Designing a minibinder for an HK97 gp10 family phage protein

The target is an HK97 gp10 family phage protein from Sphingomonadaceae.

Target sequence: MKGMNALRRRVGSIKRAIESGAFEAAGREWVEEDFKPAAKSLVHVDTGDIKDGIDGEVNPNQIRVFAASPDAIYEEEGTMYREGHPFMKPAFDKTRKKLSRRVRKELKKAKK

Starting minibinder sequence: MTAEEERALFEEGERLLQQIIESMKPKDSPEPVRVSTDGGKAAVTNNPAYDPEMQEILRDLVMDVVREVIREERAKE

Modelled complex:
Amino acid sequence: MKGMNALRRRVGSIKRAIESGAFEAAGREWVEEDFKPAAKSLVHVDTGDIKDGIDGEVNPNQIRVFAASPDAIYEEEGTMYREGHPFMKPAFDKTRKKLSRRVRKELKKAKK
Amino acid sequence: MTAEEERALFEEGERLLQQIIESMKPKDSPEPVRVSTDGGKAAVTNNPAYDPEMQEILRDLVMDVVREVIREERAKE
């Protein structure tokens, strides 16, 4: 036997981990442990309203991160009267690779 | 182990990868937006069916398995 059964078994375990929500689990951890702390640390204004509104939703094929405060867009992008102080974009840029690492880690657990 | 046998394992690994990717496509759903930060909102896909970076992660893992199997079979020789 040239290893074909072993290959099919091990890749099958990866598929079952995905079916059991490995991507969603990695995404939830990333939102709570990586993105939210990074975004909150970058908020320039001294108000809790923007920080309290930073959150994420994890769905089977998408993660949505957002800042719900009405002021968030003005702070992120600025106005014609003041320069913006981005926080959401830099937090995403800083943490994107951590999402990839968490996904790889979850899927490696499925290898037998 | 022959070169033909090794090629067969890589071909099967690729086939299995494509089966996984195809099984993850949502039915009756539009292709998701990859990333948007407009209005303080962003969306990130972590689904290999729509995200090339996630596809590469999954491909790397599957091909690692192929190489591990090849290494194990060669050790029996």

All structures and binding effects described here are computed estimates, and it would take experiments to confirm them.

The first candidate carries V44I, in the binder's second strand, and is predicted to be neutral. Val44 makes a backbone hydrogen bond with target Ile63 and rests against Phe92. Isoleucine pairs with target Val65 instead and touches Met88 as well as Phe92. The strand seems able to sit in more than one alignment, but this shift brings no clear advantage, so the starting design remains the current lead.

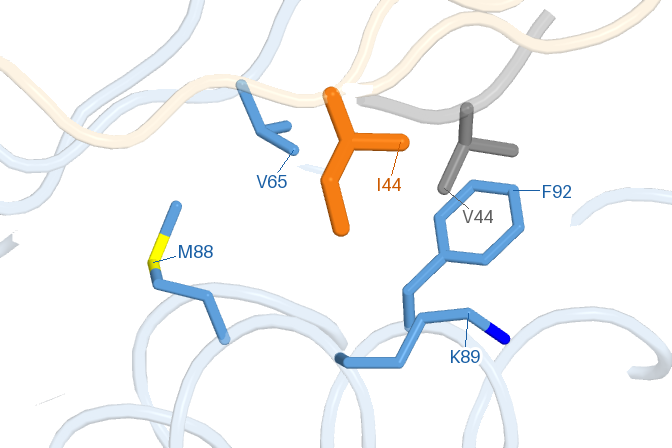
V44I near target Val65, Met88, Lys89 and Phe92, with the old binder laid onto the new pose, the old side chain gray, the new one orange and target residues blue. Dashes in these pictures mark polar contacts in a single prediction; only those that persist from model to model count as bonds in the text.

P32T, in a binder loop, is expected to make no real difference. Neither proline nor threonine keeps a steady contact with the target, which probably explains why the swap matters so little.

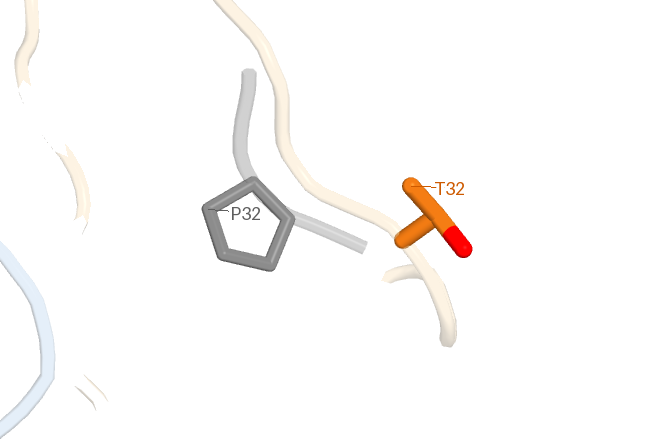
P32T, with the old binder overlaid on the new pose and no target residue near enough to draw.

E72D shortens an acidic side chain in the binder's second helix, with no predicted gain or loss. Glu72 forms a salt bridge with target Arg10, which aspartate gives up. Binder Glu68 picks up a bridge to the same arginine and may make up the difference.

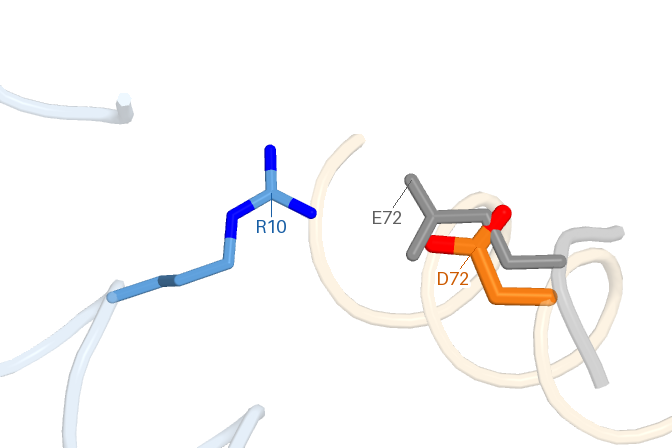
E72D beside target Arg10.

The predicted effect of N47Q, in the loop after the second strand, is negligible. Asn47 only grazes target Asn61, while the longer glutamine lies against Gln62. Binder Ala42 and Ala43 gain contacts too, but binder Lys41 comes near the positive charge of target Arg64, possibly offsetting them.

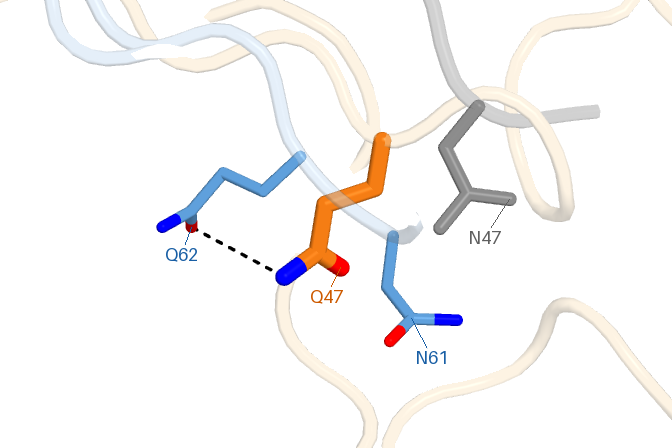
N47Q near target Asn61 and Gln62, with the old binder overlaid on the new pose.

N46H, at the end of the second strand, is predicted to be beneficial. Asn46 hydrogen bonds to the backbone of target Phe23 and touches Phe23 and Ile63. Histidine instead sets its ring against target Phe92 and pairs backbone to backbone with Ile63, previously the partner of binder Val44. Binder Ala42 also gains contact with target Ala72 and Ile73, and binder Asp38 adds a hydrogen bond to target Arg64.

A plausible reading is that the strand slides along the target and the ring helps anchor it in a hydrophobic spot. This candidate becomes the current lead.

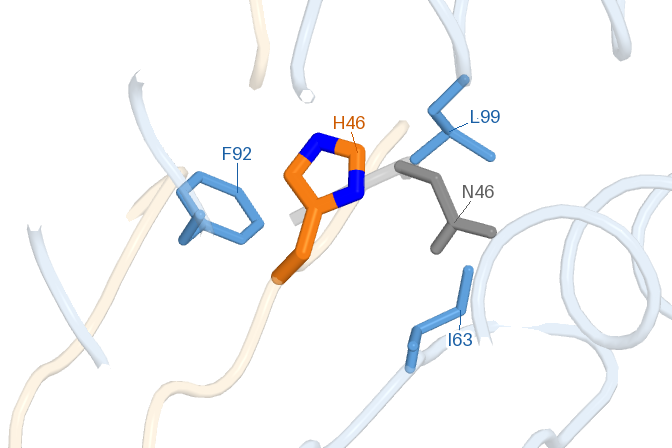
N46H with target Ile63, Phe92 and Leu99, the old binder overlaid on the new pose.

H46F changes the same position again and brings a further predicted gain. Phenylalanine keeps histidine's backbone bond to target Ile63 and its contact with Phe92, and also reaches Phe23, Arg96 and Leu99. A fully nonpolar ring likely suits these mostly aromatic and aliphatic neighbors better than one with nitrogens that need hydrogen bond partners. Although binder Asp38 loses its bond to target Arg64, the Phe46 design takes over as the current lead.

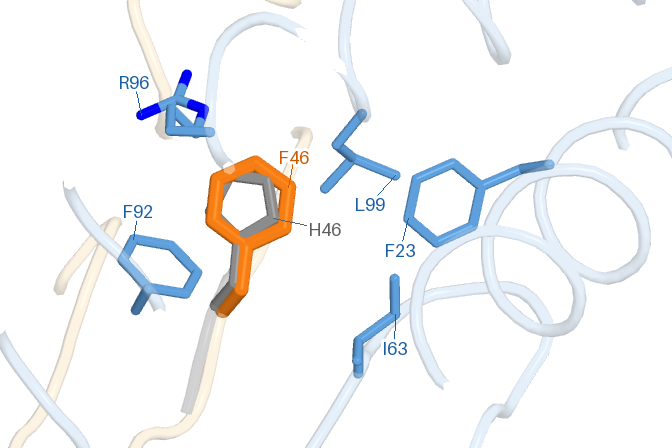
H46F among target Phe23, Ile63, Phe92, Arg96 and Leu99.

In the first helix, A8E is expected to neither help nor hurt. Ala8 just brushes target Met1 and Met4, and glutamate only skims Met4. The new charge finds no partner, and the position appears too peripheral to matter much.

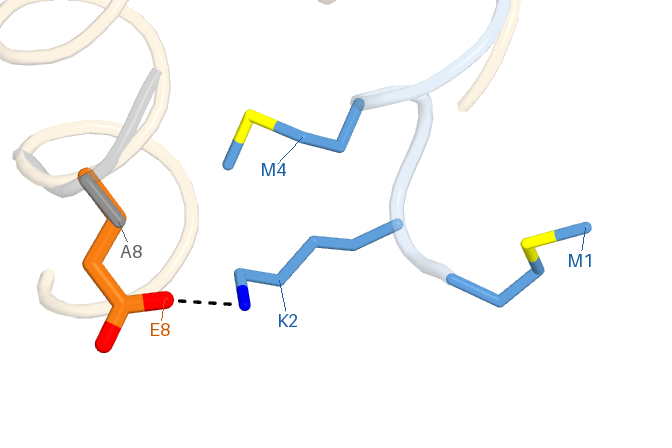
A8E near target Met1, Lys2 and Met4.

The candidate with P48L, in the loop after the second strand, is expected to be a weaker binder. Leucine keeps proline's contacts with target Phe23 and Asn61 and even adds a backbone hydrogen bond to Asn61. Farther away, however, binder Val35, Ala42 and Val44 lose their respective contacts with target Lys89, Ala72 and Met88. Proline's rigid ring may hold the loop in a shape that seats the strands well. Pro48 stays.

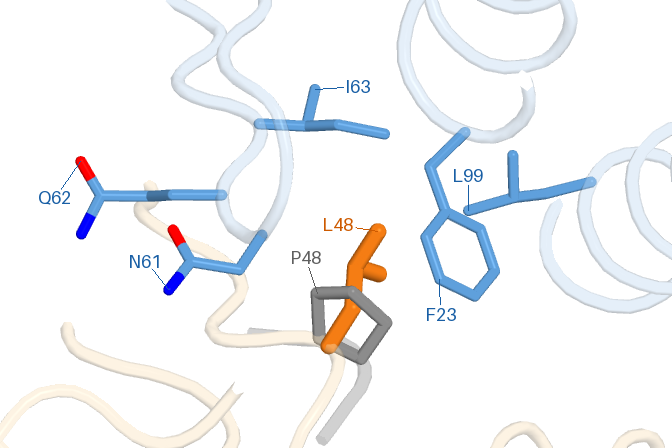
P48L with target Phe23, Asn61, Gln62, Ile63 and Leu99.

L61E puts a charge in the second helix and is predicted to be neutral. Leu61 lies against target Leu107, Lys108 and Lys111. Glutamate retains much of that packing and forms salt bridges with target Arg104, Lys108 and Lys111, while binder Glu68 loses its own bridge to Lys111. The new pairings may only repay that loss and the cost of drawing a charge partly out of water.

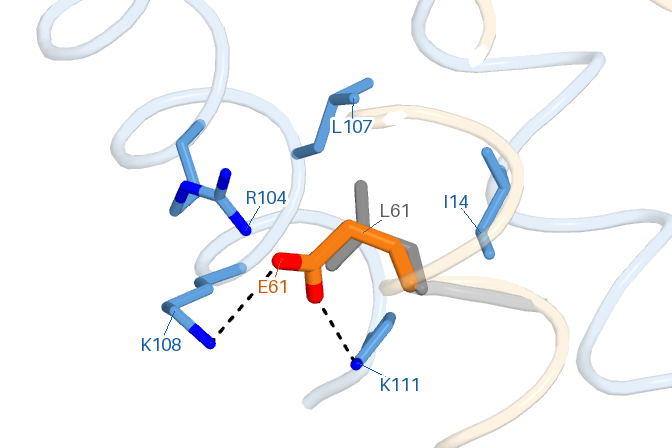
L61E with target Ile14, Arg104, Leu107, Lys108 and Lys111.

V44D, in the second strand, gives a predicted loss. In the current lead, Val44 pairs with the backbone of target Val65 and nestles against Met88 and Phe92. Aspartate preserves the backbone bond but drops the side chain packing, and binder Val33 and Val35 lose their target contacts too. This hydrophobic patch, which tolerated isoleucine in the starting design, seems a poor home for a charge. Valine is retained.

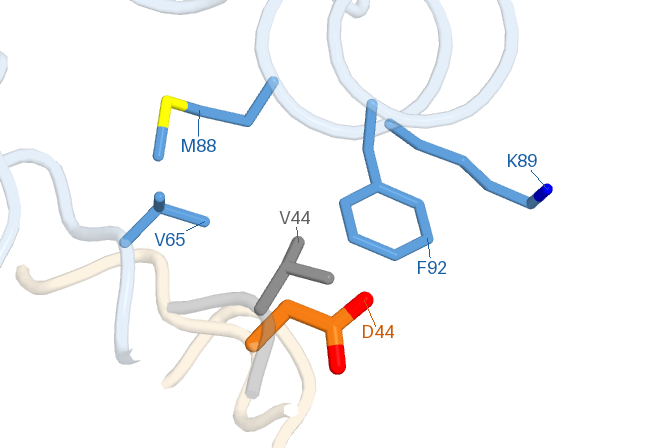
V44D near target Val65, Met88, Lys89 and Phe92.

With M24F, in the first helix, predicted binding is about the same. Met24 touches target Ile18, and phenylalanine extends to Phe23, Pro60 and Asn61 as well. The contacts do not explain why the broader footprint earns nothing, and the mutation is not carried forward.

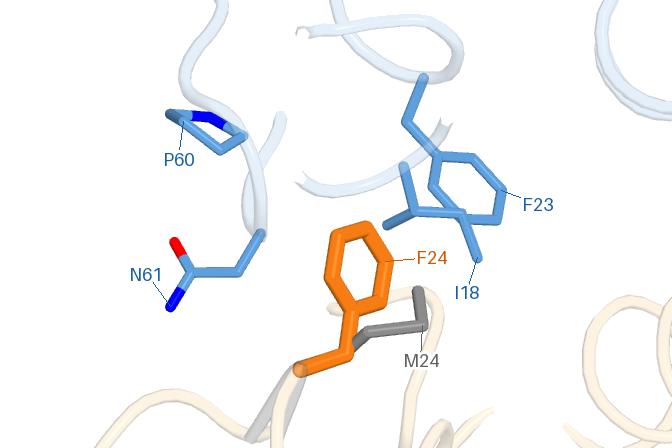
M24F with target Ile18, Phe23, Pro60 and Asn61.

D28N removes a charge from a binder loop and is predicted to be neutral. Asp28 has only a glancing contact with target Gln62, and asparagine has no lasting one, so there is probably little at stake here.

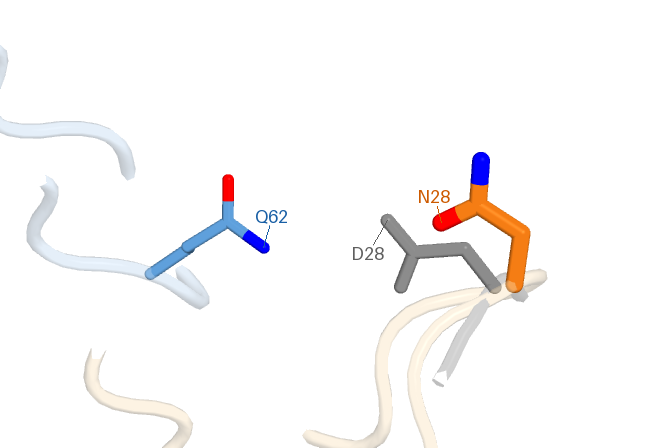
D28N near target Gln62.

No appreciable change is expected from Q19E, in the first helix. Gln19 has no consistent target partner, and glutamate comes only just within reach of target Lys15. The charges are complementary, but no salt bridge forms.

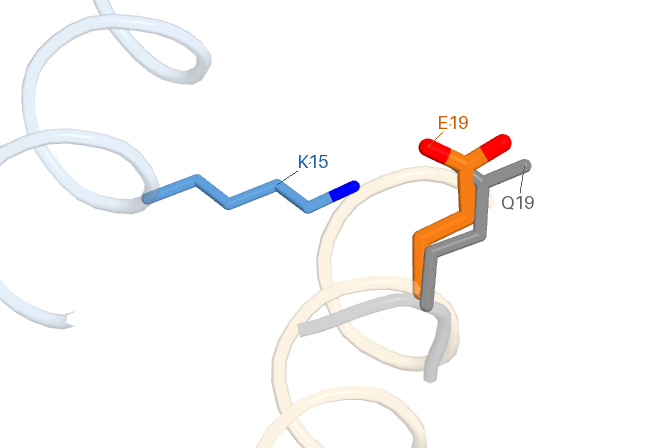
Q19E near target Lys15.

V69W, in the second helix, is expected to hurt. Val69 fits against target Gly3, Ala6 and Leu7, where small side chains allow a close approach. Tryptophan trades Leu7 for Arg10, while binder Glu68 loses its salt bridge to that arginine and binder Leu9 and Glu73 lose contacts near the target's N terminus. The large ring probably crowds this snug junction, and the current lead keeps its valine.

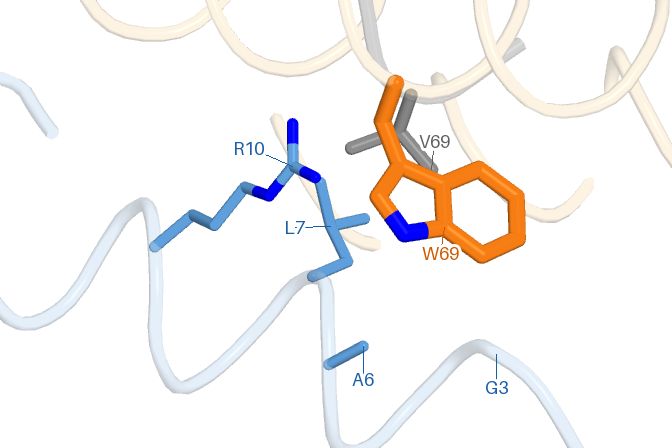
V69W with target Gly3, Ala6, Leu7 and Arg10.

One helical turn earlier, V65L is predicted to leave binding much as it is. Binder Val65 contacts target Arg10, Val11 and Lys111, and leucine keeps these while adding Ile14. There appears to be room for a slightly larger aliphatic group, but no clear reward for it.

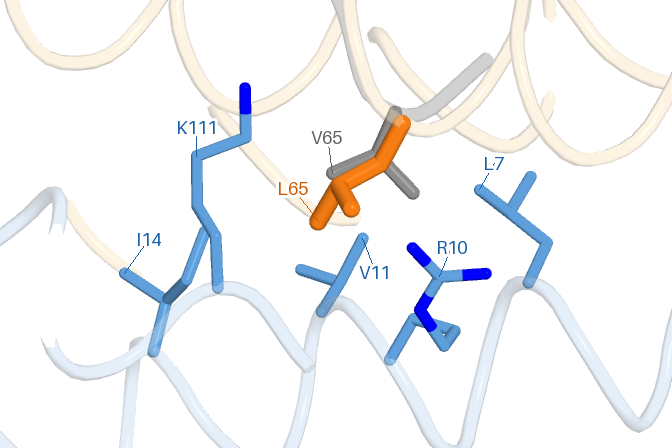
V65L with target Leu7, Arg10, Val11, Ile14 and Lys111.

A42P, at the start of the second strand, has a neutral predicted effect. Like alanine, proline makes a backbone hydrogen bond with target Ala67 and touches Ala72 and Ile73, and it also reaches Glu76. Proline has no amide hydrogen to donate, so the bond presumably uses its carbonyl oxygen, which may be why the strand tolerates it.

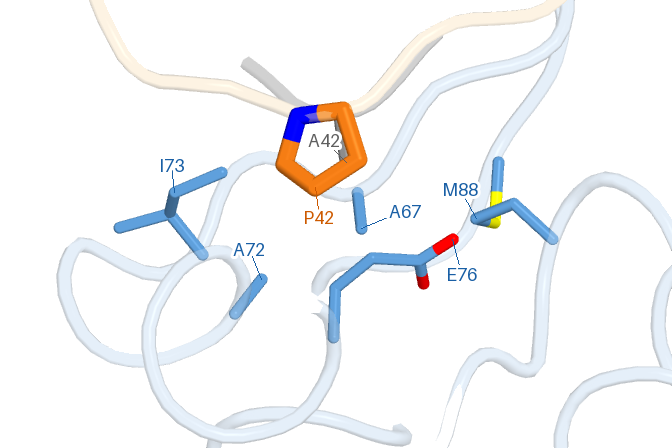
A42P with target Ala67, Ala72, Ile73, Glu76 and Met88.

F46D, at the other end of that strand, is predicted to be strongly deleterious. Aspartate maintains the backbone bond to target Ile63 and gains a salt bridge with Arg96, but the ring's packing against Phe23, Phe92, Arg96 and Leu99 disappears. Binder Ala42, Ala43 and Val44 each lose a contact as well. A salt bridge apparently cannot replace a ring in this pocket, in keeping with the earlier progression from asparagine to histidine to phenylalanine. Phe46 stays.

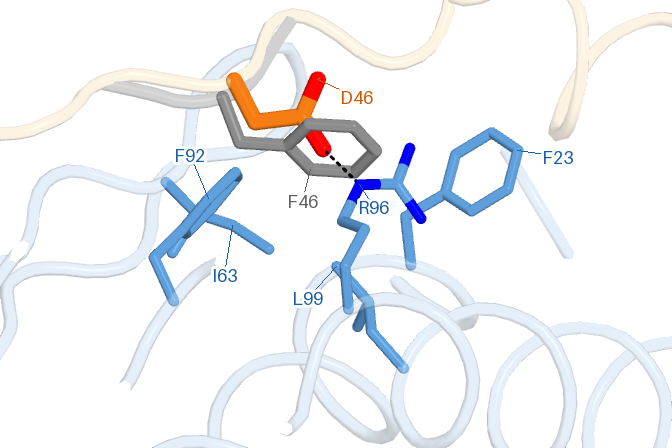
F46D among target Phe23, Ile63, Phe92, Arg96 and Leu99.

E73Y, near the end of the second helix, yields neither a predicted gain nor a loss. Glutamate and tyrosine both lie against target Lys2 and Gly3, suggesting that this edge of the interface is fairly indifferent to side chain chemistry.

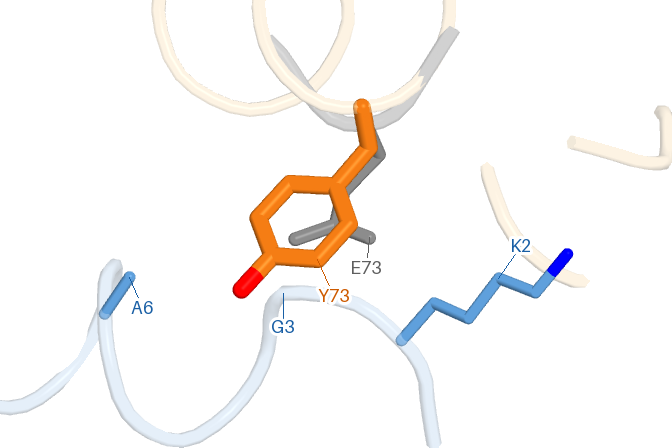
E73Y near target Lys2, Gly3 and Ala6.

Back in the second strand, A42V is predicted to be neutral. Valine preserves alanine's backbone bond with target Ala67 and its contacts with Ala72 and Ile73, and adds Glu76 and Met88. As with proline, a little more nonpolar bulk seems to fit without adding much.

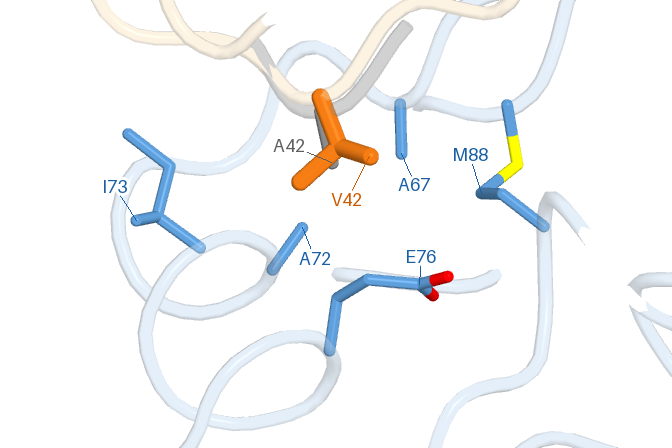
A42V with target Ala67, Ala72, Ile73, Glu76 and Met88.

The best design overall differs from the start only by N46F, reached through N46H and then H46F. It is expected to be a stronger binder than the starting design, and its interface is modelled with confidence.

Final sequence: MTAEEERALFEEGERLLQQIIESMKPKDSPEPVRVSTDGGKAAVTFNPAYDPEMQEILRDLVMDVVREVIREERAKE

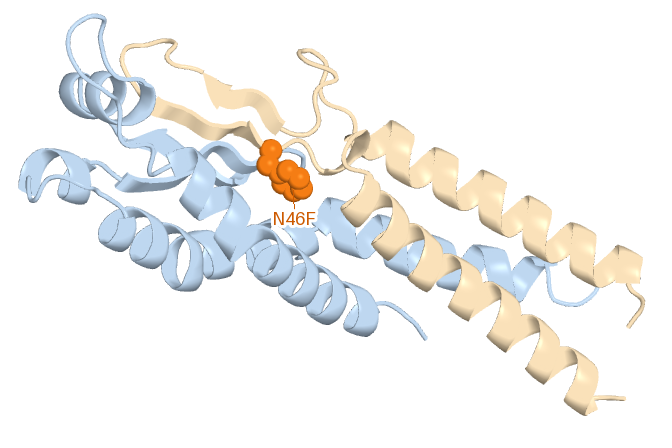
The whole final complex, with the target pale blue, the binder pale orange and the changed side chain, Phe46, as orange spheres.

What the predictions favor most for this target is a binder strand that pairs with the target's backbone while covering the hydrophobic surface beside it. Binder positions 42, 44 and 46 pair with target Ala67, Val65 and Ile63, respectively. Position 46 does best with phenylalanine among the residues tried, its ring lodged between target Phe23, Phe92, Arg96 and Leu99. Position 44 suits a branched nonpolar residue such as valine, and position 42 accepts alanine, proline or valine. Just past the strand, proline is favored over leucine at position 48.

The binder's helices supply most of the remaining modelled interface. Leu9, Leu16, Met54, Val65 and Val69 provide nonpolar packing, while acidic residues such as Glu12, Glu53 and Glu68 meet the target's arginines and lysines, though most of these positions go untested. Position 69 favors compact valine over tryptophan, whereas position 61 takes leucine or glutamate and position 65 valine or leucine.

The predictions argue against aspartate at binder position 44 and especially at 46, a bulky ring at 69, and giving up the proline at 48. Extra contacts or charges around the rim bring little predicted benefit compared with filling the pocket beside target Phe92 with a nonpolar ring.